The site considered here asks a binder to reach a few hydrophobic side chains while accommodating the charged and polar groups that surround them. It lies on the CRISPR type III-B/RAMP module-associated protein Cmr5 from the PVC group, where leucine, phenylalanine and alanine sit among helical polar residues and a terminal loop rich in lysine and arginine. All structures and binding effects described here are predictions, obtained by modelling each interface and evaluating it rather than by measurement.

The target sequence is: MQNLEQLRARNALDFIHNNAAITGPDGGNILSKLPTMIVADGLLATAAFAKAKGGDFEKTIDNIFTHLKALTITDGIQDLASKGALELQRASSEAIAYANYIKRFGKAKRKEG

The starting binder, a nanobody of 126 residues, is: QVQLVESGGGLVQAGGSLRLSCAASGNIRNIEAMGWYRQTPGSQRELVATIIADGGTLAGNTNYVDSVKGRFTISGDNAKNTVYLQMSSLKPEDTAVYYCNLYKWDSADDEVYLYWGQGTQVTVSS

Predicted structure:
Amino acid sequence: MQNLEQLRARNALDFIHNNAAITGPDGGNILSKLPTMIVADGLLATAAFAKAKGGDFEKTIDNIFTHLKALTITDGIQDLASKGALELQRASSEAIAYANYIKRFGKAKRKEG
Amino acid sequence: QVQLVESGGGLVQAGGSLRLSCAASGNIRNIEAMGWYRQTPGSQRELVATIIADGGTLAGNTNYVDSVKGRFTISGDNAKNTVYLQMSSLKPEDTAVYYCNLYKWDSADDEVYLYWGQGTQVTVSS
Repeated sequence: MQNLEQLRARNALDFIHNNAAITGPDGGNILSKLPTMIVADGLLATAAFAKAKGGDFEKTIDNIFTHLKALTITDGIQDLASKGALELQRASSEAIAYANYIKRFGKAKRKEG
Repeated sequence: QVQLVESGGGLVQAGGSLRLSCAASGNIRNIEAMGWYRQTPGSQRELVATIIADGGTLAGNTNYVDSVKGRFTISGDNAKNTVYLQMSSLKPEDTAVYYCNLYKWDSADDEVYLYWGQGTQVTVSS
């Protein structure tokens, strides 16, 4: 059994490596915005926005929900929409924490040695 | 401030084995992850394997690209600040320059920094 910080780091790094375009200047905006949007607007509203926007927003929100599903927190957006406040709060807290891991790895600054 | 030196590459026949090493030196506190990537002529650098730090040691979660699962193993030796890639059942399509990288968290600015090594050539002959 892996600890939660380990799983967040592994999943975030895997996502970033498979989605290099997200780490560019415009992609960095997405990574900065998503944690803030989840805090400000909530996970479900943020997810609806990201799905409607498509592209890198959608890819990132889909990965967040894949992470939540792996933790057995929710099976997806529709599943979460049918849950009570406690389940939504738990999902939102983990989504924020995980989104911050994606941001930190995706915005990693290259150092010239 | 961090230097990564890969070694262990070379020429090997298909079906053979090699062990790559990546020694990290310098200011290597707060390592978040290390990994191996490879680049073939005319292609972009691709992920091969990663290992996540667990409590400051390279013994946490690992991940692999599908094409190497079951054949390659990434591991760490914290006493030597070294990560390894044990490669077995090598195929000609594994021929590439293999690069080590390292993600390091810097508490002063709360940023993650990415360092790359120089690369080591692996050539698998049929």

Numbering runs sequentially along each chain, without an antibody scheme. In the starting model, the binder's CDR2 and nearby framework meet the target's first helix from Gln6 to His17, while CDR3 covers the target's Arg104 and Phe105 and follows its terminal loop. Every mutation is in the binder, and each mutant is built on and compared with the working design, the best found up to that point.

The first mutant, V112Y, underperforms the starting design in silico. Val112 in CDR3 packs against the target's Arg104 and Ala108, and its backbone hydrogen bonds to that of the target's Lys109. With tyrosine no reliable pose emerges, possibly because a large ring is hard to accommodate so near the paired backbones.

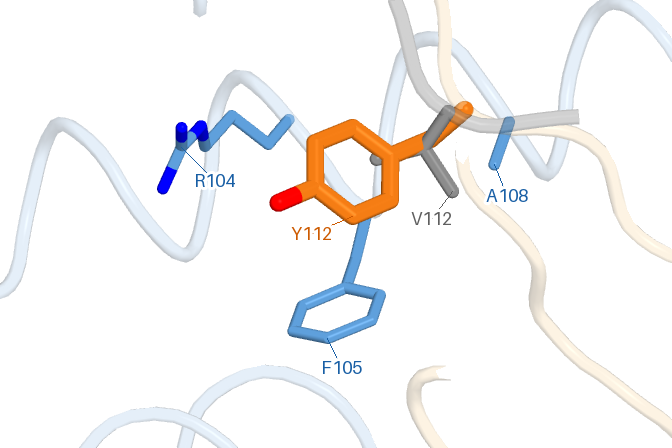
V112Y is shown near the target's Arg104, Phe105 and Ala108, with the old side chain gray, the new one orange and target residues blue. Only one of the repeated predictions is pictured each time, with dashes for its possible hydrogen bonds; the text counts only contacts that most of the models share.

E111G + L114F is inferior by the score. In CDR3, Glu111 rests on the target's Lys109, and Leu114 forms backbone hydrogen bonds with the target's Lys109 and Lys111. The mutant cannot be placed with confidence. Glycine may loosen this segment or phenylalanine may crowd it, but the two effects are not separated.

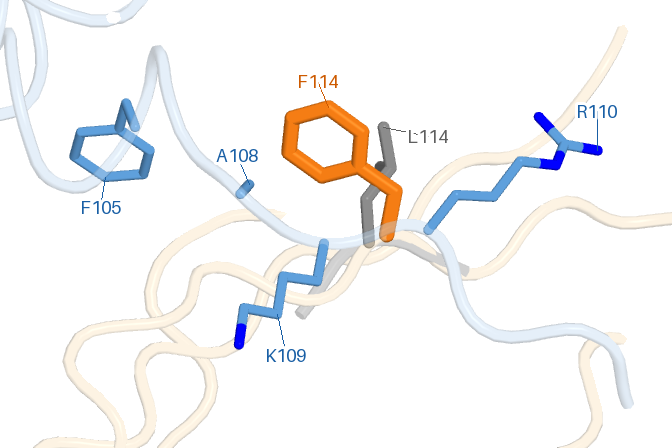
L114F, laid onto the earlier design's pose, is shown with the target's Phe105, Ala108, Lys109 and Arg110.

For D109R + V112I, the predicted effect is negative. The binder's Asp109 has no persistent contact, whereas Val112 lies against the target's Arg104 and Ala108. The mutant's pose is uncertain, although reversing a charge near so basic a surface could be unfavorable even without direct contact.

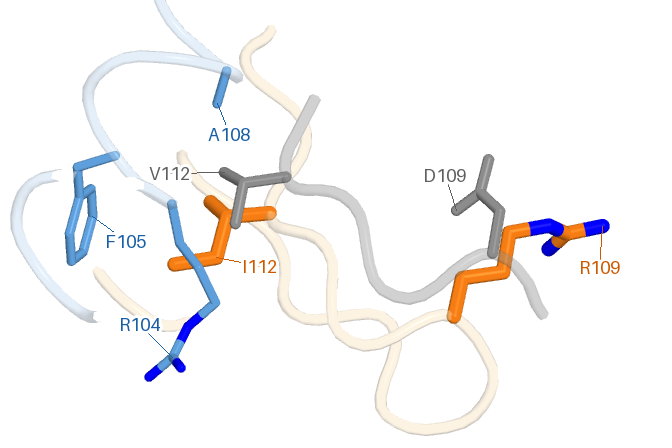
V112I and D109R appear with the target's Arg104, Phe105 and Ala108.

I52M + A53G also underperforms in silico. In CDR2, Ile52 packs against the target's Gln6, Ala9 and Arg10, and Ala53 grazes Gln6. Both replacements add flexibility, which may explain why the mutant finds no well-defined pose.

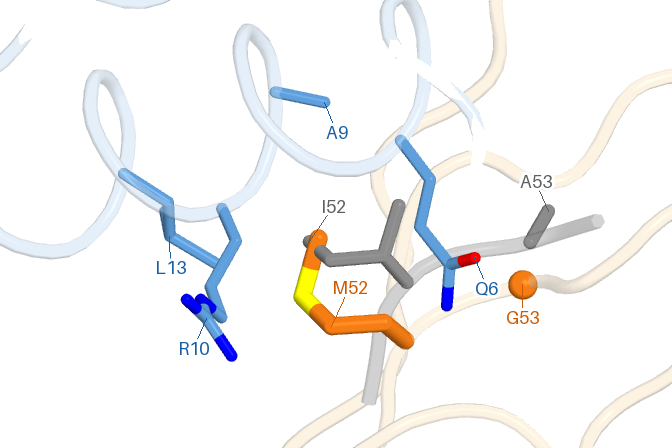
I52M and A53G are drawn beside the target's Gln6, Ala9, Arg10 and Leu13.

The predicted effect of D110F + Y113F + Y115L is negative. The binder's Asp110 has no stable partner, but Tyr113 lies against the target's Lys109 and Lys111, and Tyr115 against Lys111. The mutant, which has no dependable pose, strips a carboxylate and two hydroxyls from CDR3 and may therefore suit the charged loop less well.

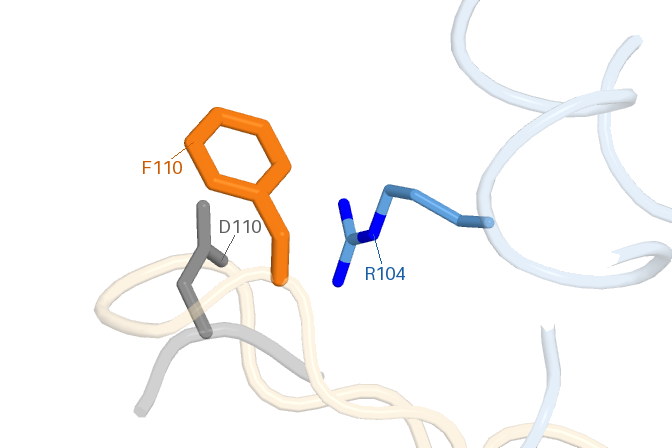
D110F, superposed on the earlier design's pose, is shown with the target's Arg104.

R29S + S107T + V112A proves inferior by the score, again without a trustworthy pose. Neither Arg29 in CDR1 nor Ser107 in CDR3 makes a lasting contact. Reduced packing between the binder's position 112 and the target's Arg104 and Ala108 is thus a plausible cause, though it is not isolated.

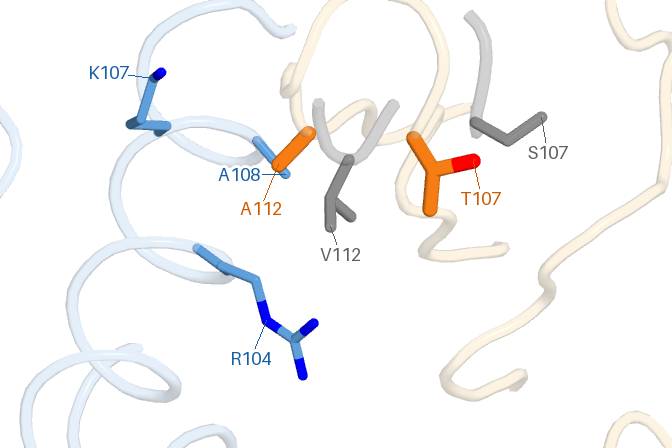
V112A and S107T are shown near the target's Arg104, Lys107 and Ala108.

V112I alone outperforms the starting design in silico and becomes the working design. Isoleucine keeps valine's packing on the target's Arg104 and Ala108, and its extra carbon extends the contact to Phe105. The backbone bond to the target's Lys109 is not evident in this model, but the binder's Asp110 gains a salt bridge with the target's Arg104. A slightly larger β-branched side chain appears to fill the space better. The result also implicates D109R in the earlier double mutant's decline.

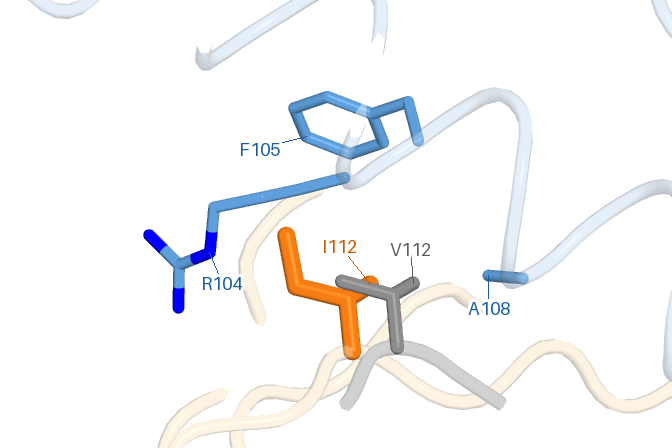
V112I is drawn against the target's Arg104, Phe105 and Ala108.

Y113N has a strongly negative predicted effect. In the working design, Tyr113 only brushes the target's Ala108 and Lys111. Asparagine hydrogen bonds to Lys111, and the binder's Glu111 gains a salt bridge to the same lysine. These contacts do not explain the decline; the tyrosine may instead help to shape CDR3.

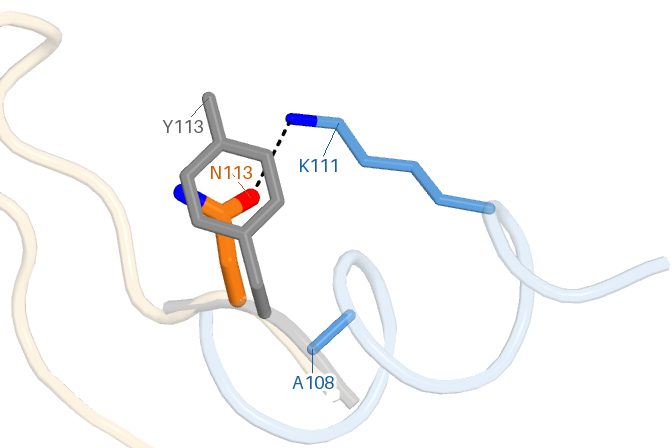
Y113N appears with the target's Ala108 and Lys111.

E32V + G55R is superior by the score, and both mutations are carried forward. In CDR1, valine packs on the target's Phe105 as glutamate did, but without holding a charge against the ring. In CDR2, Arg55 just reaches the target's Asn3, where glycine had no regular contact. The binder's Thr50 gains a hydrogen bond to the target's Arg10 and packing on Leu13, and Asn61 exchanges a backbone bond with the target's Gln6 for one with Arg10. The binder's Asp54 loses a hydrogen bond to Gln6, and Leu114 its packing on the target's Lys109. Valine offers the simpler chemical rationale, but neither mutation is tested alone.

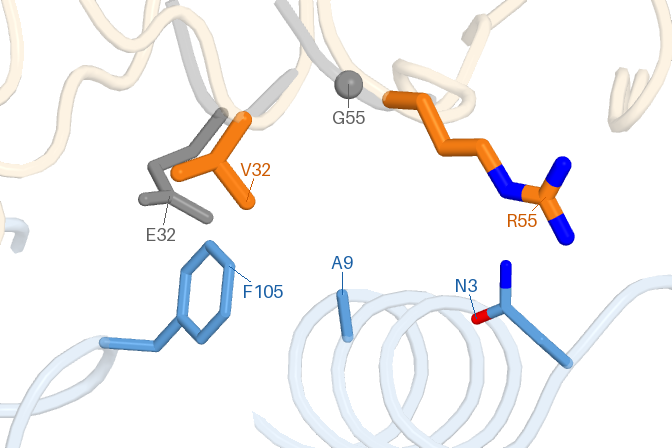
E32V and G55R are shown with the target's Asn3, Ala9 and Phe105.

A53R + Y103F + Y113F underperforms the new working design in silico. The binder's Arg53 makes a backbone hydrogen bond with the target's Gln6, which alanine only grazed. Phe103 in CDR3 keeps tyrosine's packing on the target's Leu13, Phe105 and Ala108 and adds Lys109, but cannot hydrogen bond to His17. The binder's Phe113 loses a faint contact with Ala108, and Asn63 no longer packs on the target's Arg10. The missing hydroxyls may matter, though the cause is unresolved.

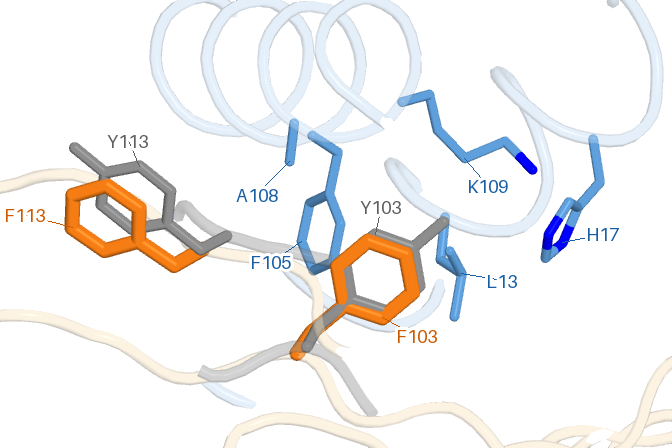
Y103F and Y113F are drawn with the target's Leu13, His17, Phe105, Ala108 and Lys109.

With T57R + W105Y + D109T, the predicted effect is positive, and all three mutations enter the working design. The binder's Tyr105 packs on the target's Arg104 as tryptophan did, keeping an aromatic ring beside the cationic side chain. Binder positions 57 and 109 have no consistent contact before or after. Asp54 recovers its hydrogen bond to the target's Gln6, while the binder's Asn63, Asp110 and Leu114 each give up a contact. The gain has no obvious structural explanation, but it shows that the binder need not be acidic at position 109.

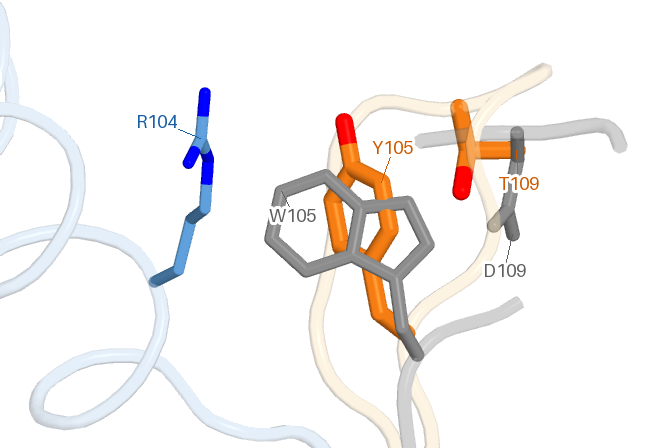
W105Y and D109T appear near the target's Arg104.

I112L is inferior by the score. Leucine retains the packing on the target's Arg104, Phe105 and Ala108 and the backbone bond to Lys109. Elsewhere, the binder's Tyr105 leaves the target's Arg104 and Asp54 loses its bond to Gln6, despite gains at the target's Arg10 and His17. Since the two residues are isomers, shape is the likely difference, with β-branching perhaps setting the loop more favorably.

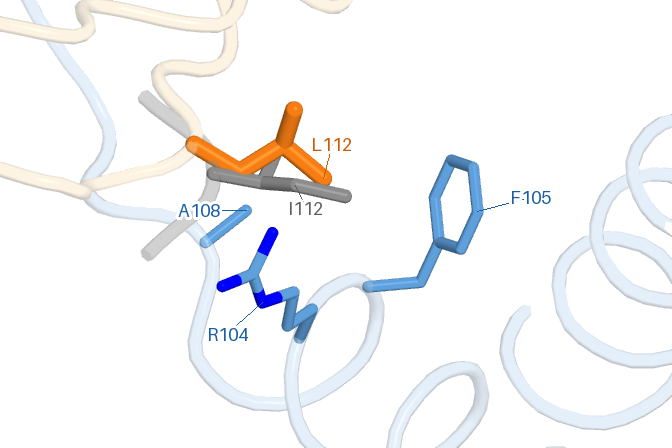
I112L is shown against the target's Arg104, Phe105 and Ala108.

D54R + Y105S + Y113F underperforms by a wide margin in silico. The binder's Arg54 still packs on the target's Gln6 but lacks aspartate's hydrogen bond. Ser105 no longer holds the target's Arg104, and Phe113 trades packing on the target's Lys109 and Lys111 for a glancing contact with Ala108. Three contacts thus deteriorate together, and any of them could contribute.

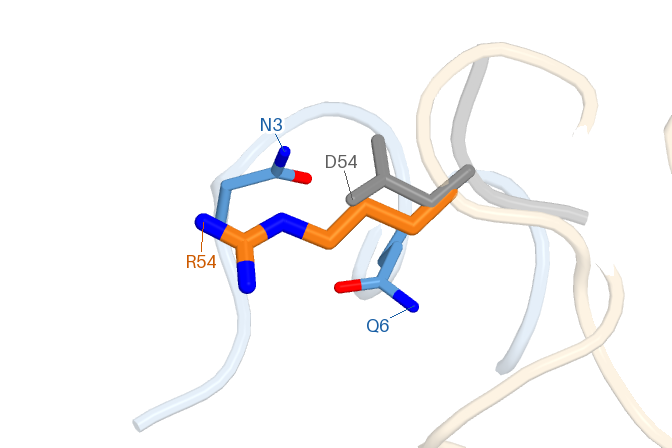
D54R is drawn beside the target's Asn3 and Gln6.

The predicted effect of T50S is negative. Serine at this CDR2 position still hydrogen bonds to the target's Arg10 and adds a backbone bond, and the binder's Asn61 gains packing on the target's Gln2 and Arg10. However, threonine's packing on the target's Leu13 disappears, suggesting that its methyl group is worth more than the added contacts.

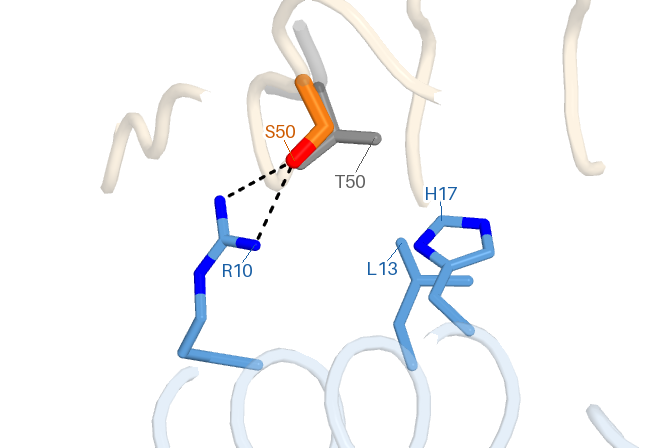
T50S appears with the target's Arg10, Leu13 and His17.

A53V + Y113R is likewise inferior by the score. The binder's Val53 only skims the target's Gln6, as alanine did, while Arg113 abandons tyrosine's packing on the target's Lys109 and Lys111. Repulsion from these lysines is a reasonable inference, and new packing by the binder's Asn61 and Trp116 does not compensate.

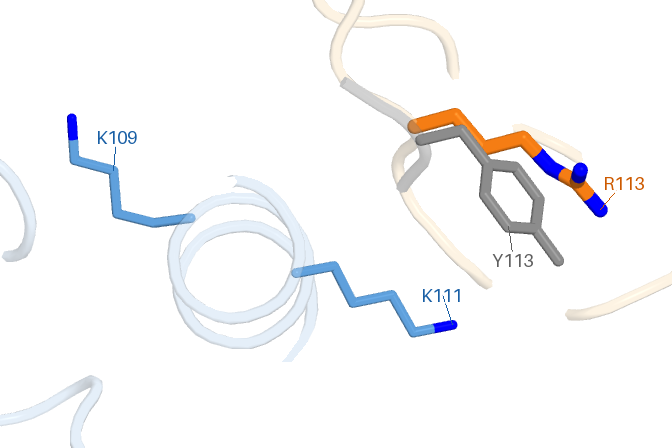
Y113R is shown with the target's Lys109 and Lys111.

For Y103T + Y113W + Y115R, the predicted effect is sharply negative and the pose becomes unreliable. The binder's Tyr103 had bridged the target's Leu13, Phe105 and Ala108, while Tyr113 and Tyr115 lined the target's loop from Lys109 to Glu112. Threonine is probably too short to span the hydrophobic patch, and arginine brings positive charge toward the target's Lys111, but the individual costs are unknown.

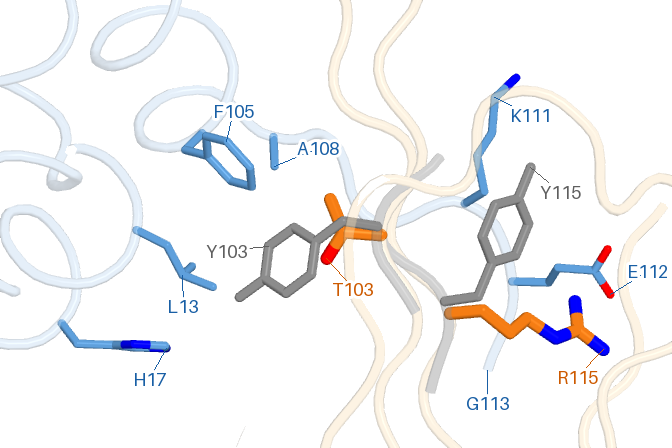
Y103T and Y115R, overlaid on the earlier design's pose, are drawn with the target's Leu13, His17, Phe105, Ala108, Lys111, Glu112 and Gly113.

A33E on its own is far inferior by the score. Ala33 in CDR1 lightly touches the target's Leu13 and Phe105, and with glutamate no credible pose is found. A larger, charged side chain is presumably forced against these hydrophobic residues, so a light contact need not imply spare room.

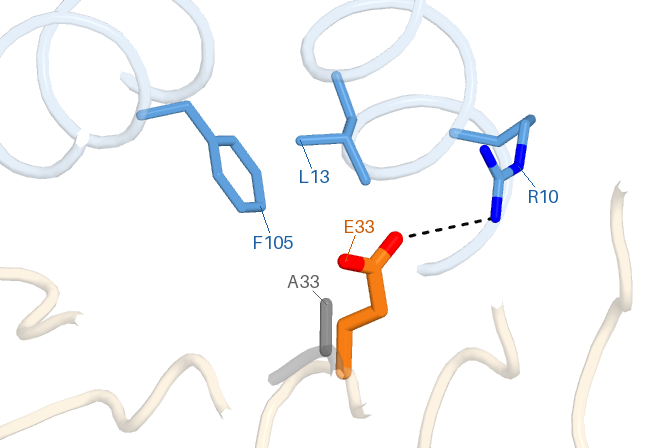
A33E is shown near the target's Arg10, Leu13 and Phe105.

Y105F + Y115A markedly underperforms in silico. The binder's Phe105 preserves packing on the target's Arg104, whereas Ala115 loses tyrosine's contacts with the target's Lys111 and Glu112. This points to the truncation at position 115, although a role for the hydroxyl at 105 cannot be excluded.

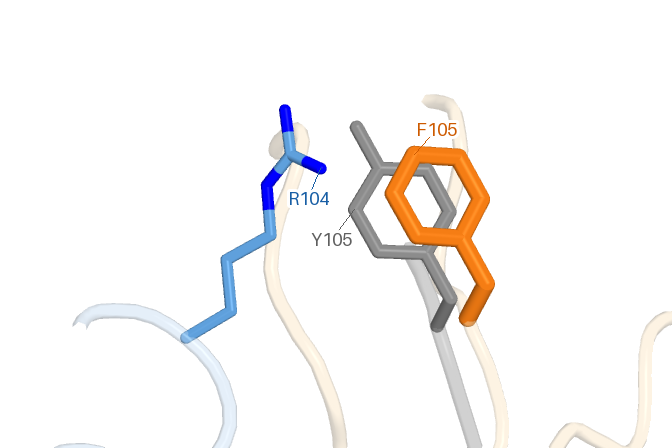
Y105F is drawn against the target's Arg104.

A53G + I112Y + Y113D has a negative predicted effect. The binder's Gly53 remains marginal at the target's Gln6. Tyr112 hydrogen bonds to the target's Arg104 and packs on it and Phe105, but loses the Ala108 contact and the backbone bond to Lys109. The binder's Asp113 replaces aromatic packing with a salt bridge to the target's Lys111. Further off, the binder's Thr50, Asp54 and Asn61 lose hydrogen bonds to the target's first helix, and the contacts gained seem insufficient to offset such losses.

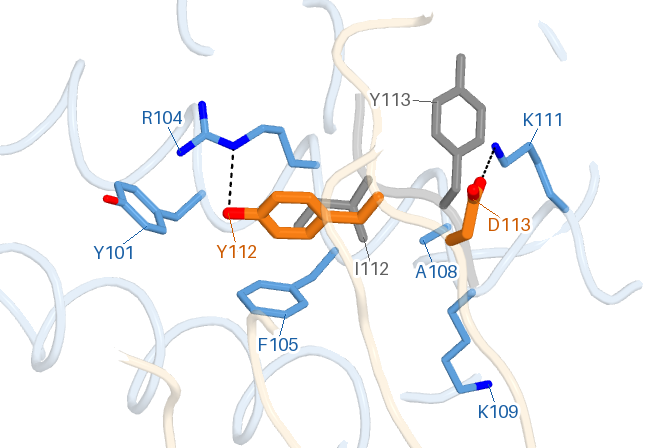
I112Y and Y113D appear with the target's Tyr101, Arg104, Phe105, Ala108, Lys109 and Lys111.

The best design overall therefore carries E32V + G55R + T57R + W105Y + D109T + V112I. It far outperforms the starting design in silico, and its interface is modelled with confidence.

Its sequence is: QVQLVESGGGLVQAGGSLRLSCAASGNIRNIVAMGWYRQTPGSQRELVATIIADRGRLAGNTNYVDSVKGRFTISGDNAKNTVYLQMSSLKPEDTAVYYCNLYKYDSATDEIYLYWGQGTQVTVSS

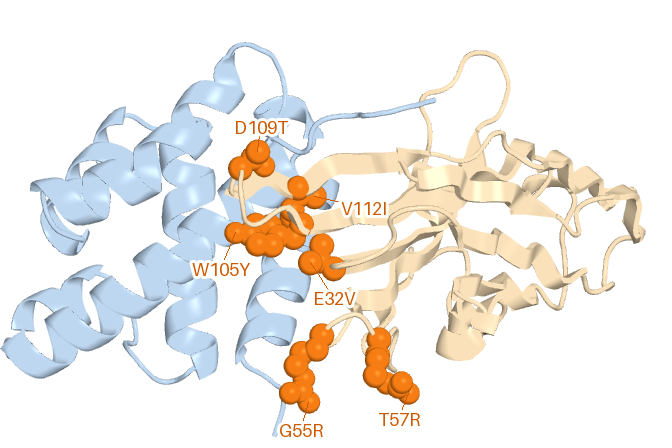
The final complex is shown with the target pale blue, the binder pale orange and the side chains that differ from the start as orange spheres.

Taken together, the predictions favor a binder that covers the target's Leu13, Phe105 and Ala108 with closely fitted, uncharged side chains: aromatic Tyr103, β-branched Ile112, Val32 and a small residue at 33. Along the target's first helix, they favor the binder's Thr50, which offers both a hydroxyl and a methyl group, and retain Ile52 for packing and Asp54, Asn61, Asn63 and Tyr37 for hydrogen bonds. The target's Arg104 is met by a ring at binder position 105 and a carboxylate at 110, and its terminal loop by Glu111, the backbones of residues 112 and 114, and tyrosines at 113 and 115. The predictions disfavor glutamate at binder position 33, arginine at 109, leucine or tyrosine at 112, and exchanging the packing of Thr50 or the CDR3 tyrosines for extra polar contacts.